Side-chain changes in an antibody Fv against a phage terminase small subunit

The target was the phage terminase small subunit, P27 family: MTKPEKTKEYKALRSAMLESLEARGMVEEPYTDKVREYMNFWCQLKRLEADVAERGVSVMDAKRGMPVENRSVSLAVQVSRQMLAIYTALGFKDEPSQGGGDDEL

The starting Fv, numbered sequentially along each chain, was: VH: EVQLVESGAEVKKPGSSVKVSCKASGYIFSFYAMHWVRQAPGQGLEWMGGILPLVGLLFYAQKFQGRVTITADESTSTAYMELSSLRSEDTAVYYCARDNFQIPGAMDVWGQGTTVTVSS VL: QSALTQPASVSGSLGQSVTISCTGTSSNPVGYLGVSWYQQHPGKAPNLMIYESTRASGVSNRFSGSKSGNTASLTISGLQAEDEADYYCSSNPYLLMVVFGGGTKLTVL

Predicted starting complex, target first:
Amino acid sequence: MTKPEKTKEYKALRSAMLESLEARGMVEEPYTDKVREYMNFWCQLKRLEADVAERGVSVMDAKRGMPVENRSVSLAVQVSRQMLAIYTALGFKDEPSQGGGDDEL
Amino acid sequence: EVQLVESGAEVKKPGSSVKVSCKASGYIFSFYAMHWVRQAPGQGLEWMGGILPLVGLLFYAQKFQGRVTITADESTSTAYMELSSLRSEDTAVYYCARDNFQIPGAMDVWGQGTTVTVSS
Amino acid sequence: QSALTQPASVSGSLGQSVTISCTGTSSNPVGYLGVSWYQQHPGKAPNLMIYESTRASGVSNRFSGSKSGNTASLTISGLQAEDEADYYCSSNPYLLMVVFGGGTKLTVL
């Protein structure tokens, strides 16, 4: 897997968020720090998604001899909750940028 | 305010496929898991699977593994469920339902349901 | 064949209390993570009533959820005509994965 922070999708999303904040005059470090935090969580989500794709939603607990939920699932839900909190606190109301889905801007 | 609006009723022949859409509004679609649940006439609720669009996590009930494909289009806030190789016993109402973002989650908003009838 | 066992029907008179049970199996336990309850009127989508013993927004305090061992219970006190509906329990064997009970038809006499 390409490192999440090196993808076009990462760069497009980060740029879209910073440009939106700039247009609203929210250019101080508390706001830009929150974008950095969001993007760090976004990268963590991409790694968690990759782990679930590789190992599945359940894994074998060797000591108990029974399947258990892949911890990456619960972590992904928790990270998603933190990302939503940041996103709404920054005043965003629309879907996150779809720059990777529509065109190469 | 929060709404899920599903596509219209469908009549299908055995062996074909159906793709039901679910358009979300009133919330930020990508952050909430979306579930698909069906109900055959006179029968109970049956969970089919779901997706968490933000991270692309997909979950399928074992019964439907291999026949169901669940997708989401974040740009249109729309989830899709496609069921292939239809048989008469697939005649049902198909619901989409939003996860309430709890651990464990529950389905707090439901679409109106899409009736799919499979007949020759 | 349902992953969770509910009685097919229960009945009660106006003003009485009724309890609907939901019993898990070893492969689909009720578990400590939670049981959700849904109400469904004919021709309508289900409505979330209870998740983990928490009432969903707008749900009357006449509805309460509890569990003991591998059995969860929905109790409806002060039965009213509009409570006549089908009721489903659900559990999460894994996070974001769902199984439903077979449903219980509540008749208000």

All structures and effects on binding were computed from predictions of the interface, not measured.

The first mutant was heavy-chain I28→N, in CDR-H1, where the isoleucine lay against target Y87 and E95. After this change, the Fv was predicted to bind far more loosely, and the starting design was kept. The mutant could not be placed reliably on the target. Probably a small polar amide was a poor substitute for hydrocarbon beside the tyrosine ring.

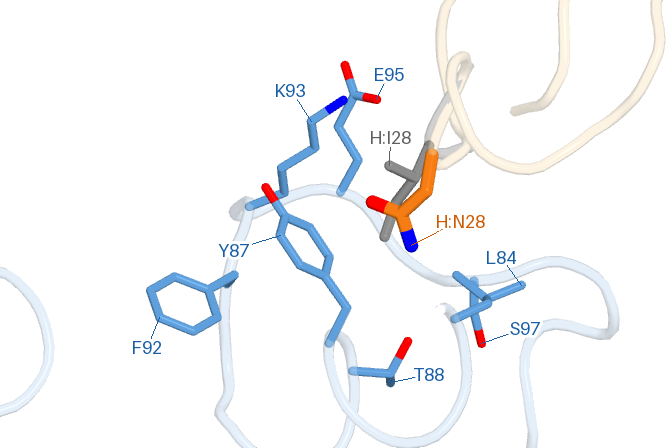
Heavy-chain I28→N, with the old side chain in gray, the new one in orange, and target residues including Y87, K93 and E95 in blue. Here and below, any dashes link polar atoms that lie close in one sampled model; a bond that most other predictions lack is treated as absent in the text.

Heavy-chain L54→I altered a CDR-H2 leucine that touched target L45, S80 and M83. The predicted outcome was a large gain of affinity, and this became the best design so far. The isoleucine kept only L45, but heavy-chain F101 now reached target L84, and heavy-chain P104 met target R81. Moving the branch point closer to the backbone may have let CDR-H3 settle more snugly against the helix.

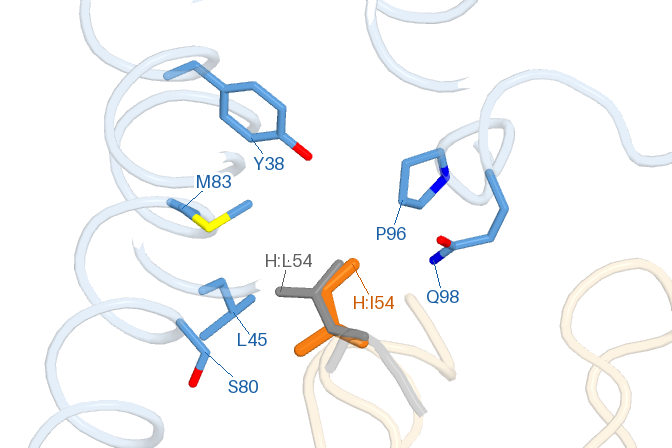
Heavy-chain L54→I among target L45, S80 and M83.

Next door, heavy-chain V55→L lengthened a side chain resting on target L45, E49 and A76. The computed verdict was detrimental, so valine stayed. Leucine touched the same residues, while light-chain L96 lost its contact with target V77. The extra bulk may have nudged the Fv out of position without finding any new partner.

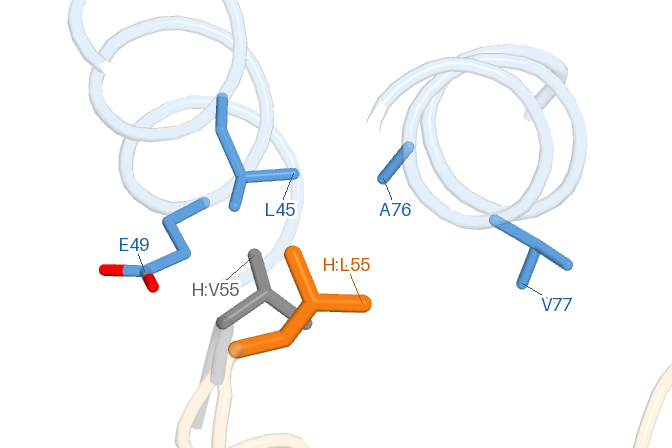
Heavy-chain V55→L with target L45, E49, A76 and V77.

Heavy-chain Y27→W enlarged a CDR-H1 ring that only grazed target E95. Relative to the best design so far, the mutant was predicted to be an equivalent binder, and it was not adopted. Tryptophan made the same glancing contact, suggesting that the position was too peripheral for ring size to matter.

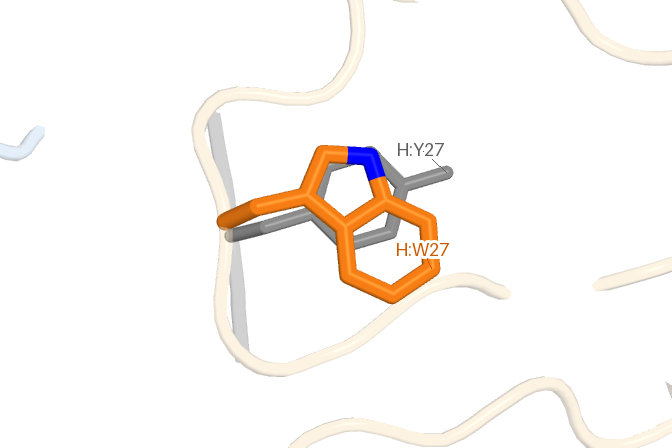
Heavy-chain Y27→W, with no target residue near enough to be drawn.

Light-chain Y94→D put an acid in CDR-L3, where the tyrosine leaned on V68 and E69 of a target strand. The modelled outcome for engagement of the target was a large loss, and the change was dropped. No dependable complex emerged. A likely reason was that, besides removing the ring, it brought a negative charge up to target E69.

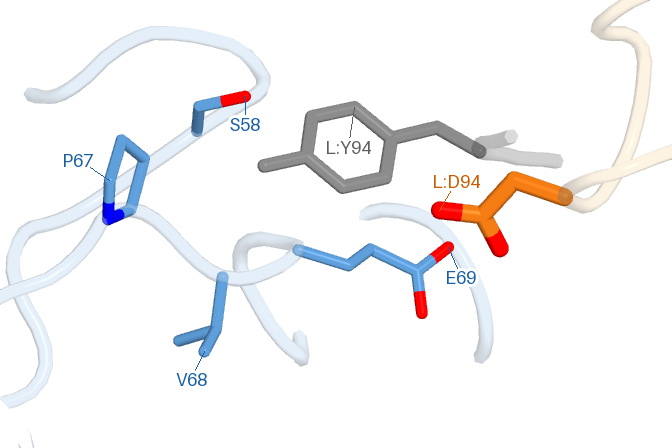
Light-chain Y94→D beside target S58, P67, V68 and E69.

Heavy-chain S30→N replaced a CDR-H1 serine that hydrogen-bonded to target E95 through both backbone and side chain. With this change, the Fv was expected to bind more loosely, so serine was retained. Asparagine made no stable contact, heavy-chain I28 came away from target E95, and heavy-chain F31 left target P96. The short hydroxyl apparently held the loop at a spacing that the longer amide could not reproduce.

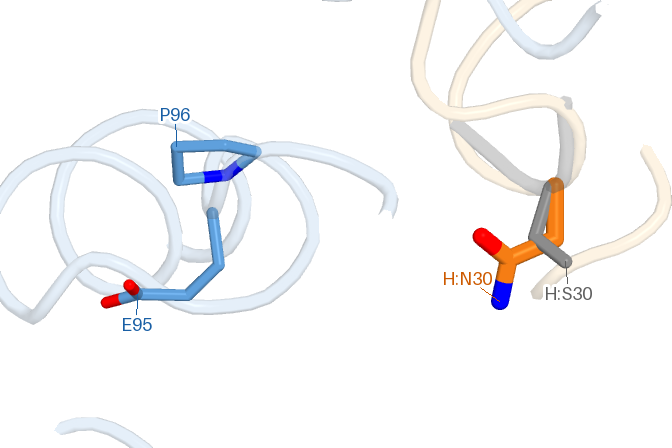
Heavy-chain S30→N next to target E95 and P96.

The double mutant heavy-chain A106→Q/light-chain Y94→G changed a CDR-H3 alanine with no lasting target contact, along with the tyrosine on target V68 and E69. The prediction was a loss of affinity, and neither change was kept. Glutamine found no partner, glycine merely brushed target E69, and light-chain L96 slipped off target V77. The missing ring was a plausible cause, although this mutant alone could not separate the two changes.

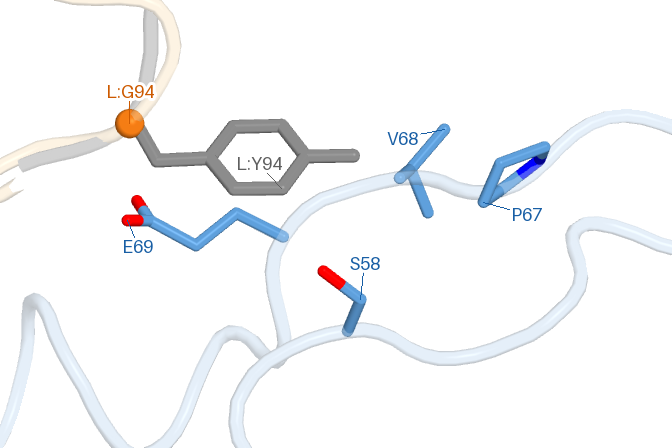
The light-chain Y94→G change of the pair, with target S58, P67, V68 and E69.

Heavy-chain F31→N/F101→N exchanged two rings for amides. F31, in CDR-H1, touched target M83, L84, Y87 and P96; F101, in CDR-H3, lay on target R81 and L84 and made a backbone hydrogen bond to R81. The mutant was computed to be strongly detrimental and was set aside. It had no trustworthy binding geometry. Asparagines presumably covered this largely hydrophobic surface poorly, though the loss could not be apportioned between them.

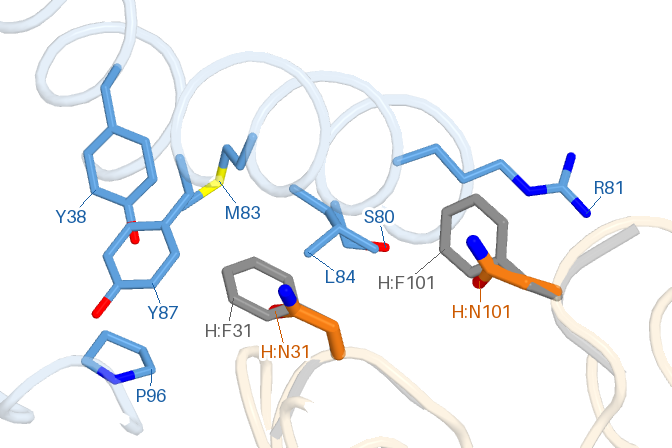
Heavy-chain F31→N/F101→N laid onto the earlier design's pose, with target R81, M83, L84, Y87 and P96.

Heavy-chain F31→I/I54→R changed the same CDR-H1 ring, together with the CDR-H2 isoleucine on target L45. Compared with the best design so far, this was predicted to be a far poorer binder, and it went no further. Its position on the target was uncertain. Arginine may have forced a long, charged group onto a nonpolar patch, and isoleucine may have lacked the ring's reach; either or both could have been responsible.

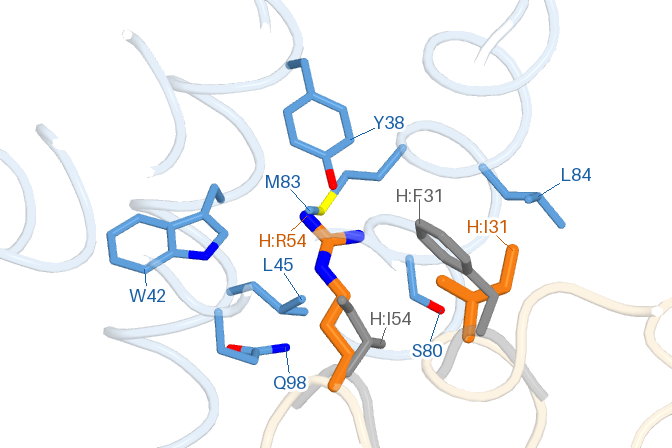
Heavy-chain F31→I/I54→R laid onto the earlier design's pose, with target Y38, W42, L45, M83 and L84.

Light-chain Y94→G, now on its own, removed the side chain lying on target V68 and E69. The predicted effect on engagement was a loss, so tyrosine remained. Glycine scarcely reached E69, and heavy-chain P104 parted from target R81. The ring thus seemed to give useful support in this design, and its removal was enough to account for the earlier result alongside heavy-chain A106→Q. Glycine cost less than aspartate had, consistent with an added penalty for negative charge.

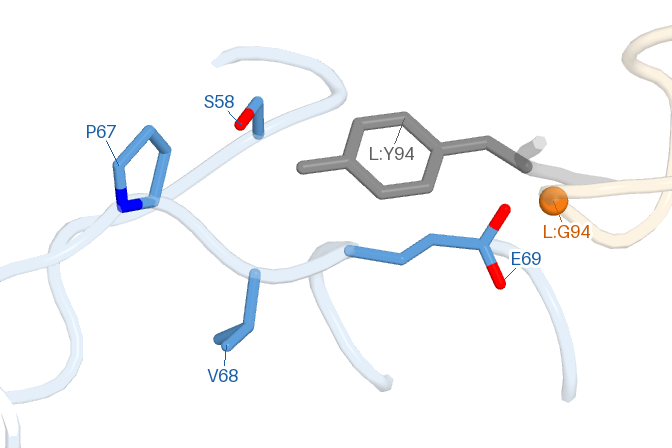
Light-chain Y94→G against target S58, P67, V68 and E69.

Heavy-chain V55→N put a polar residue of similar size in place of the valine on target L45, E49 and A76. After the change, binding was predicted to be much looser, and the mutant was discarded. No convincing arrangement of the complex was found. The amide probably had to shed water against a mostly nonpolar surface without gaining hydrogen bonds in return.

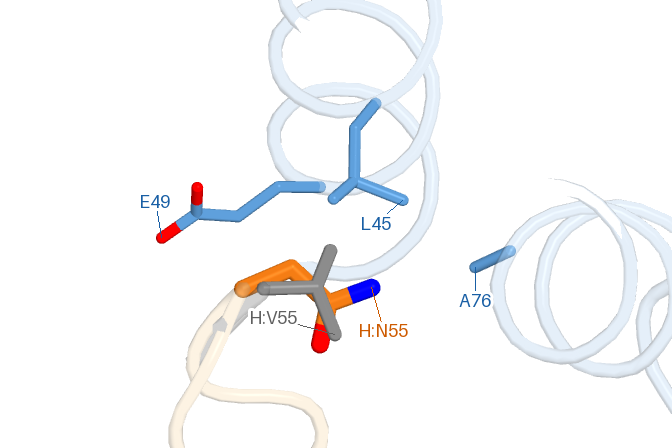
Heavy-chain V55→N laid onto the earlier design's pose, with target L45, E49 and A76.

Heavy-chain F101→M swapped the CDR-H3 ring on target R81 and L84 for a flexible, still hydrophobic side chain. The predicted outcome was a gain of affinity, and methionine was carried forward. The backbone hydrogen bond to R81 survived, but the ring's packing was gone, as was that of heavy-chain P104 on R81. These contacts did not explain the gain; perhaps methionine was simply easier to accommodate.

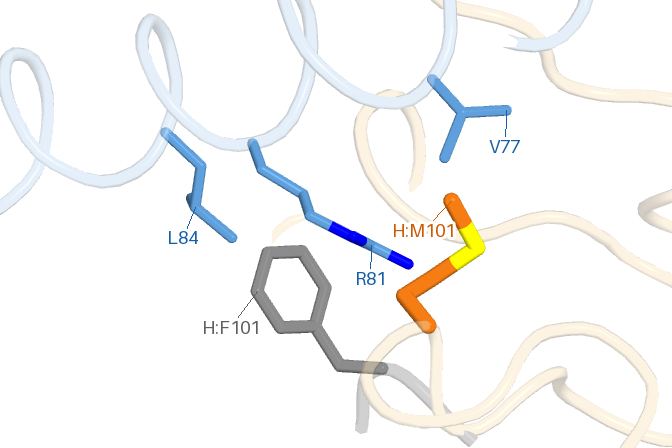
Heavy-chain F101→M with target V77, R81 and L84.

Heavy-chain L57→F introduced a ring in CDR-H2, where leucine touched target V52 and V73. The computed verdict was beneficial, making this the best design so far. Phenylalanine held those contacts and extended to target E49 and A76. Its broad, flat face probably spanned the space between the two helices more completely.

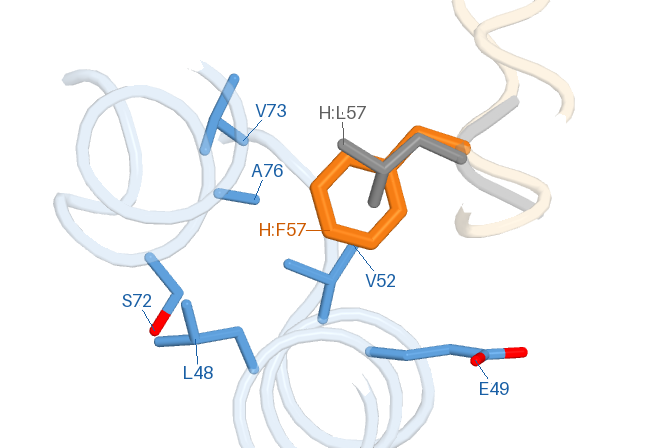
Heavy-chain L57→F among target E49, V52, V73 and A76.

Heavy-chain N100→Q/Q102→D changed the CDR-H3 residues flanking M101. N100 had no persistent target contact, and Q102 just skimmed target R81. Relative to the best design so far, the mutant was predicted to be a better binder, and both changes were kept. D102 formed a salt bridge with R81, Q100 lightly touched that arginine, and M101 now packed against it, while light-chain Y94 lost a hydrogen bond to the backbone of target P67. Charge pairing was an attractive explanation, but neither change was tested alone.

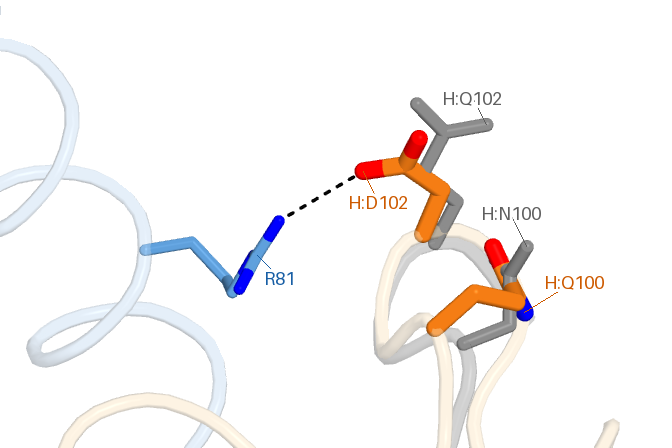
Heavy-chain N100→Q/Q102→D around target R81.

Heavy-chain F29→H altered a CDR-H1 residue whose backbone hydrogen-bonded to target E95. The modelled outcome for engagement was essentially no change, and phenylalanine stayed. Histidine preserved the bond, and heavy-chain S77, in the framework, gained one to E95. A contact made through the main chain would plausibly be indifferent to which ring was attached.

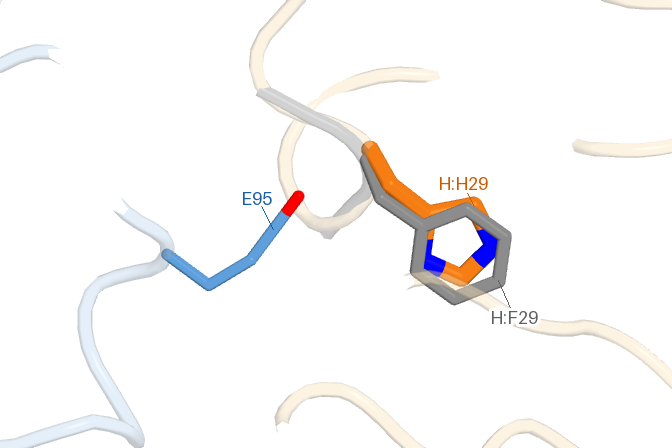
Heavy-chain F29→H near target E95.

Heavy-chain V55→F/light-chain Y94→G enlarged one side chain and removed another. By this point the valine touched only target L45, while the tyrosine lay against target S58, V68 and E69 and hydrogen-bonded to S58. After these changes, the Fv was expected to bind far more loosely, and both were rejected. F55 reached target L45, L48, E49, V52 and A76, but heavy-chain F57 lost E49 and A76, and heavy-chain F59 lost target V57. Glycine hardly touched E69, and light-chain L95 picked up target V73. The new ring may have crowded out its neighbours, though the pair alone could not establish that.

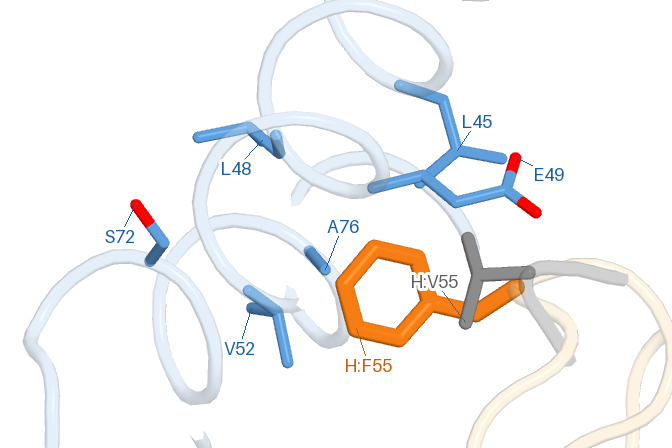
The heavy-chain V55→F change of the pair, with target L45, L48, E49, V52 and A76.

Light-chain Y94→G was then made singly in the best design so far, taking the ring off target S58, V68 and E69. The prediction was no appreciable change in affinity, and tyrosine was left in place. Again glycine only brushed E69, and light-chain L95 gained target V73. That contact, or the intervening heavy-chain changes, may have made the ring more dispensable than before. The result also pointed to heavy-chain V55→F as the main liability in the preceding pair.

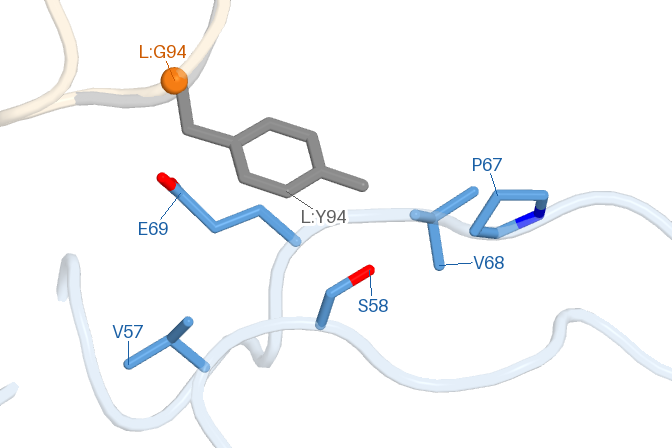
Light-chain Y94→G with target V57, S58, P67, V68 and E69.

Heavy-chain D102→E added a methylene to the CDR-H3 acid that formed a salt bridge with target R81. The change was computed to be inconsequential, and aspartate was retained. Glutamate made only marginal contact with the arginine. Since the bridge disappeared at no evident cost, it may not have been the whole reason for the gain from N100→Q/Q102→D; a negative charge nearby may have sufficed.

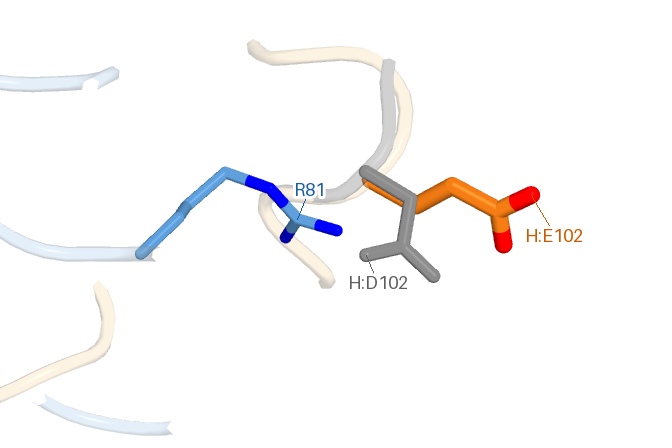
Heavy-chain D102→E beside target R81.

The best design overall carried heavy-chain L54→I/L57→F/N100→Q/F101→M/Q102→D and an unchanged light chain. It had a confidently modelled interface and was predicted to bind far better than the starting Fv.

Its sequence was: VH: EVQLVESGAEVKKPGSSVKVSCKASGYIFSFYAMHWVRQAPGQGLEWMGGILPIVGFLFYAQKFQGRVTITADESTSTAYMELSSLRSEDTAVYYCARDQMDIPGAMDVWGQGTTVTVSS VL: QSALTQPASVSGSLGQSVTISCTGTSSNPVGYLGVSWYQQHPGKAPNLMIYESTRASGVSNRFSGSKSGNTASLTISGLQAEDEADYYCSSNPYLLMVVFGGGTKLTVL

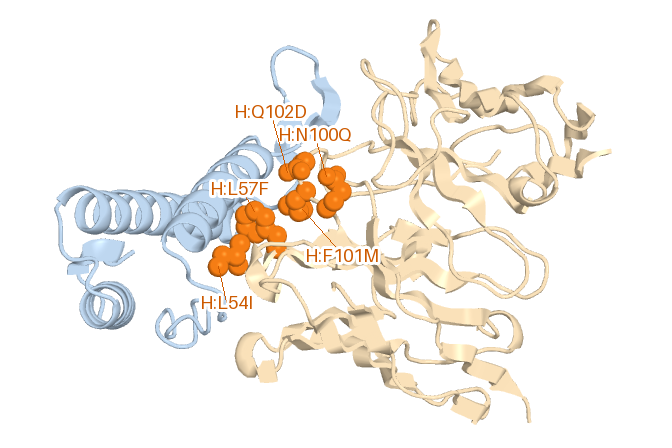
The whole final complex, with the target in pale blue, the Fv in pale orange, and the side chains that differ from the start as orange spheres.

Taken together, the predictions favored closely fitted hydrophobic side chains over the target helices, with polar contacts alongside. In heavy-chain CDR-H2, that meant compact, beta-branched I54 and V55 on target L45, an aromatic F57 across target E49, V52, V73 and A76, and the unvaried F59 on target V57 and V73. In CDR-H1, it meant nonpolar I28 on target Y87 and a small S30 hydrogen-bonded to target E95. Heavy-chain F31 covered target M83, L84, Y87 and P96, although it was only ever changed in pairs. Around target R81, the preference was for flexible, hydrophobic heavy-chain M101, accompanied by Q100 and either acid at 102. Light-chain L95, also unvaried, held target E69 through a backbone hydrogen bond and touched target S74 and V77, while the ring of light-chain Y94 helped in an earlier design but appeared optional in the final one.

The predictions disfavored asparagine at heavy-chain 28, 30 or 55, the larger side chains tried at heavy-chain 55, and aspartate at light-chain 94 beside target E69. They also went strongly against heavy-chain F31→N/F101→N and F31→I/I54→R. Extra contacts were no guarantee of better predicted binding: a ring was favored at heavy-chain 57, where there seemed to be room, but apparently not at 55, where it displaced its neighbours.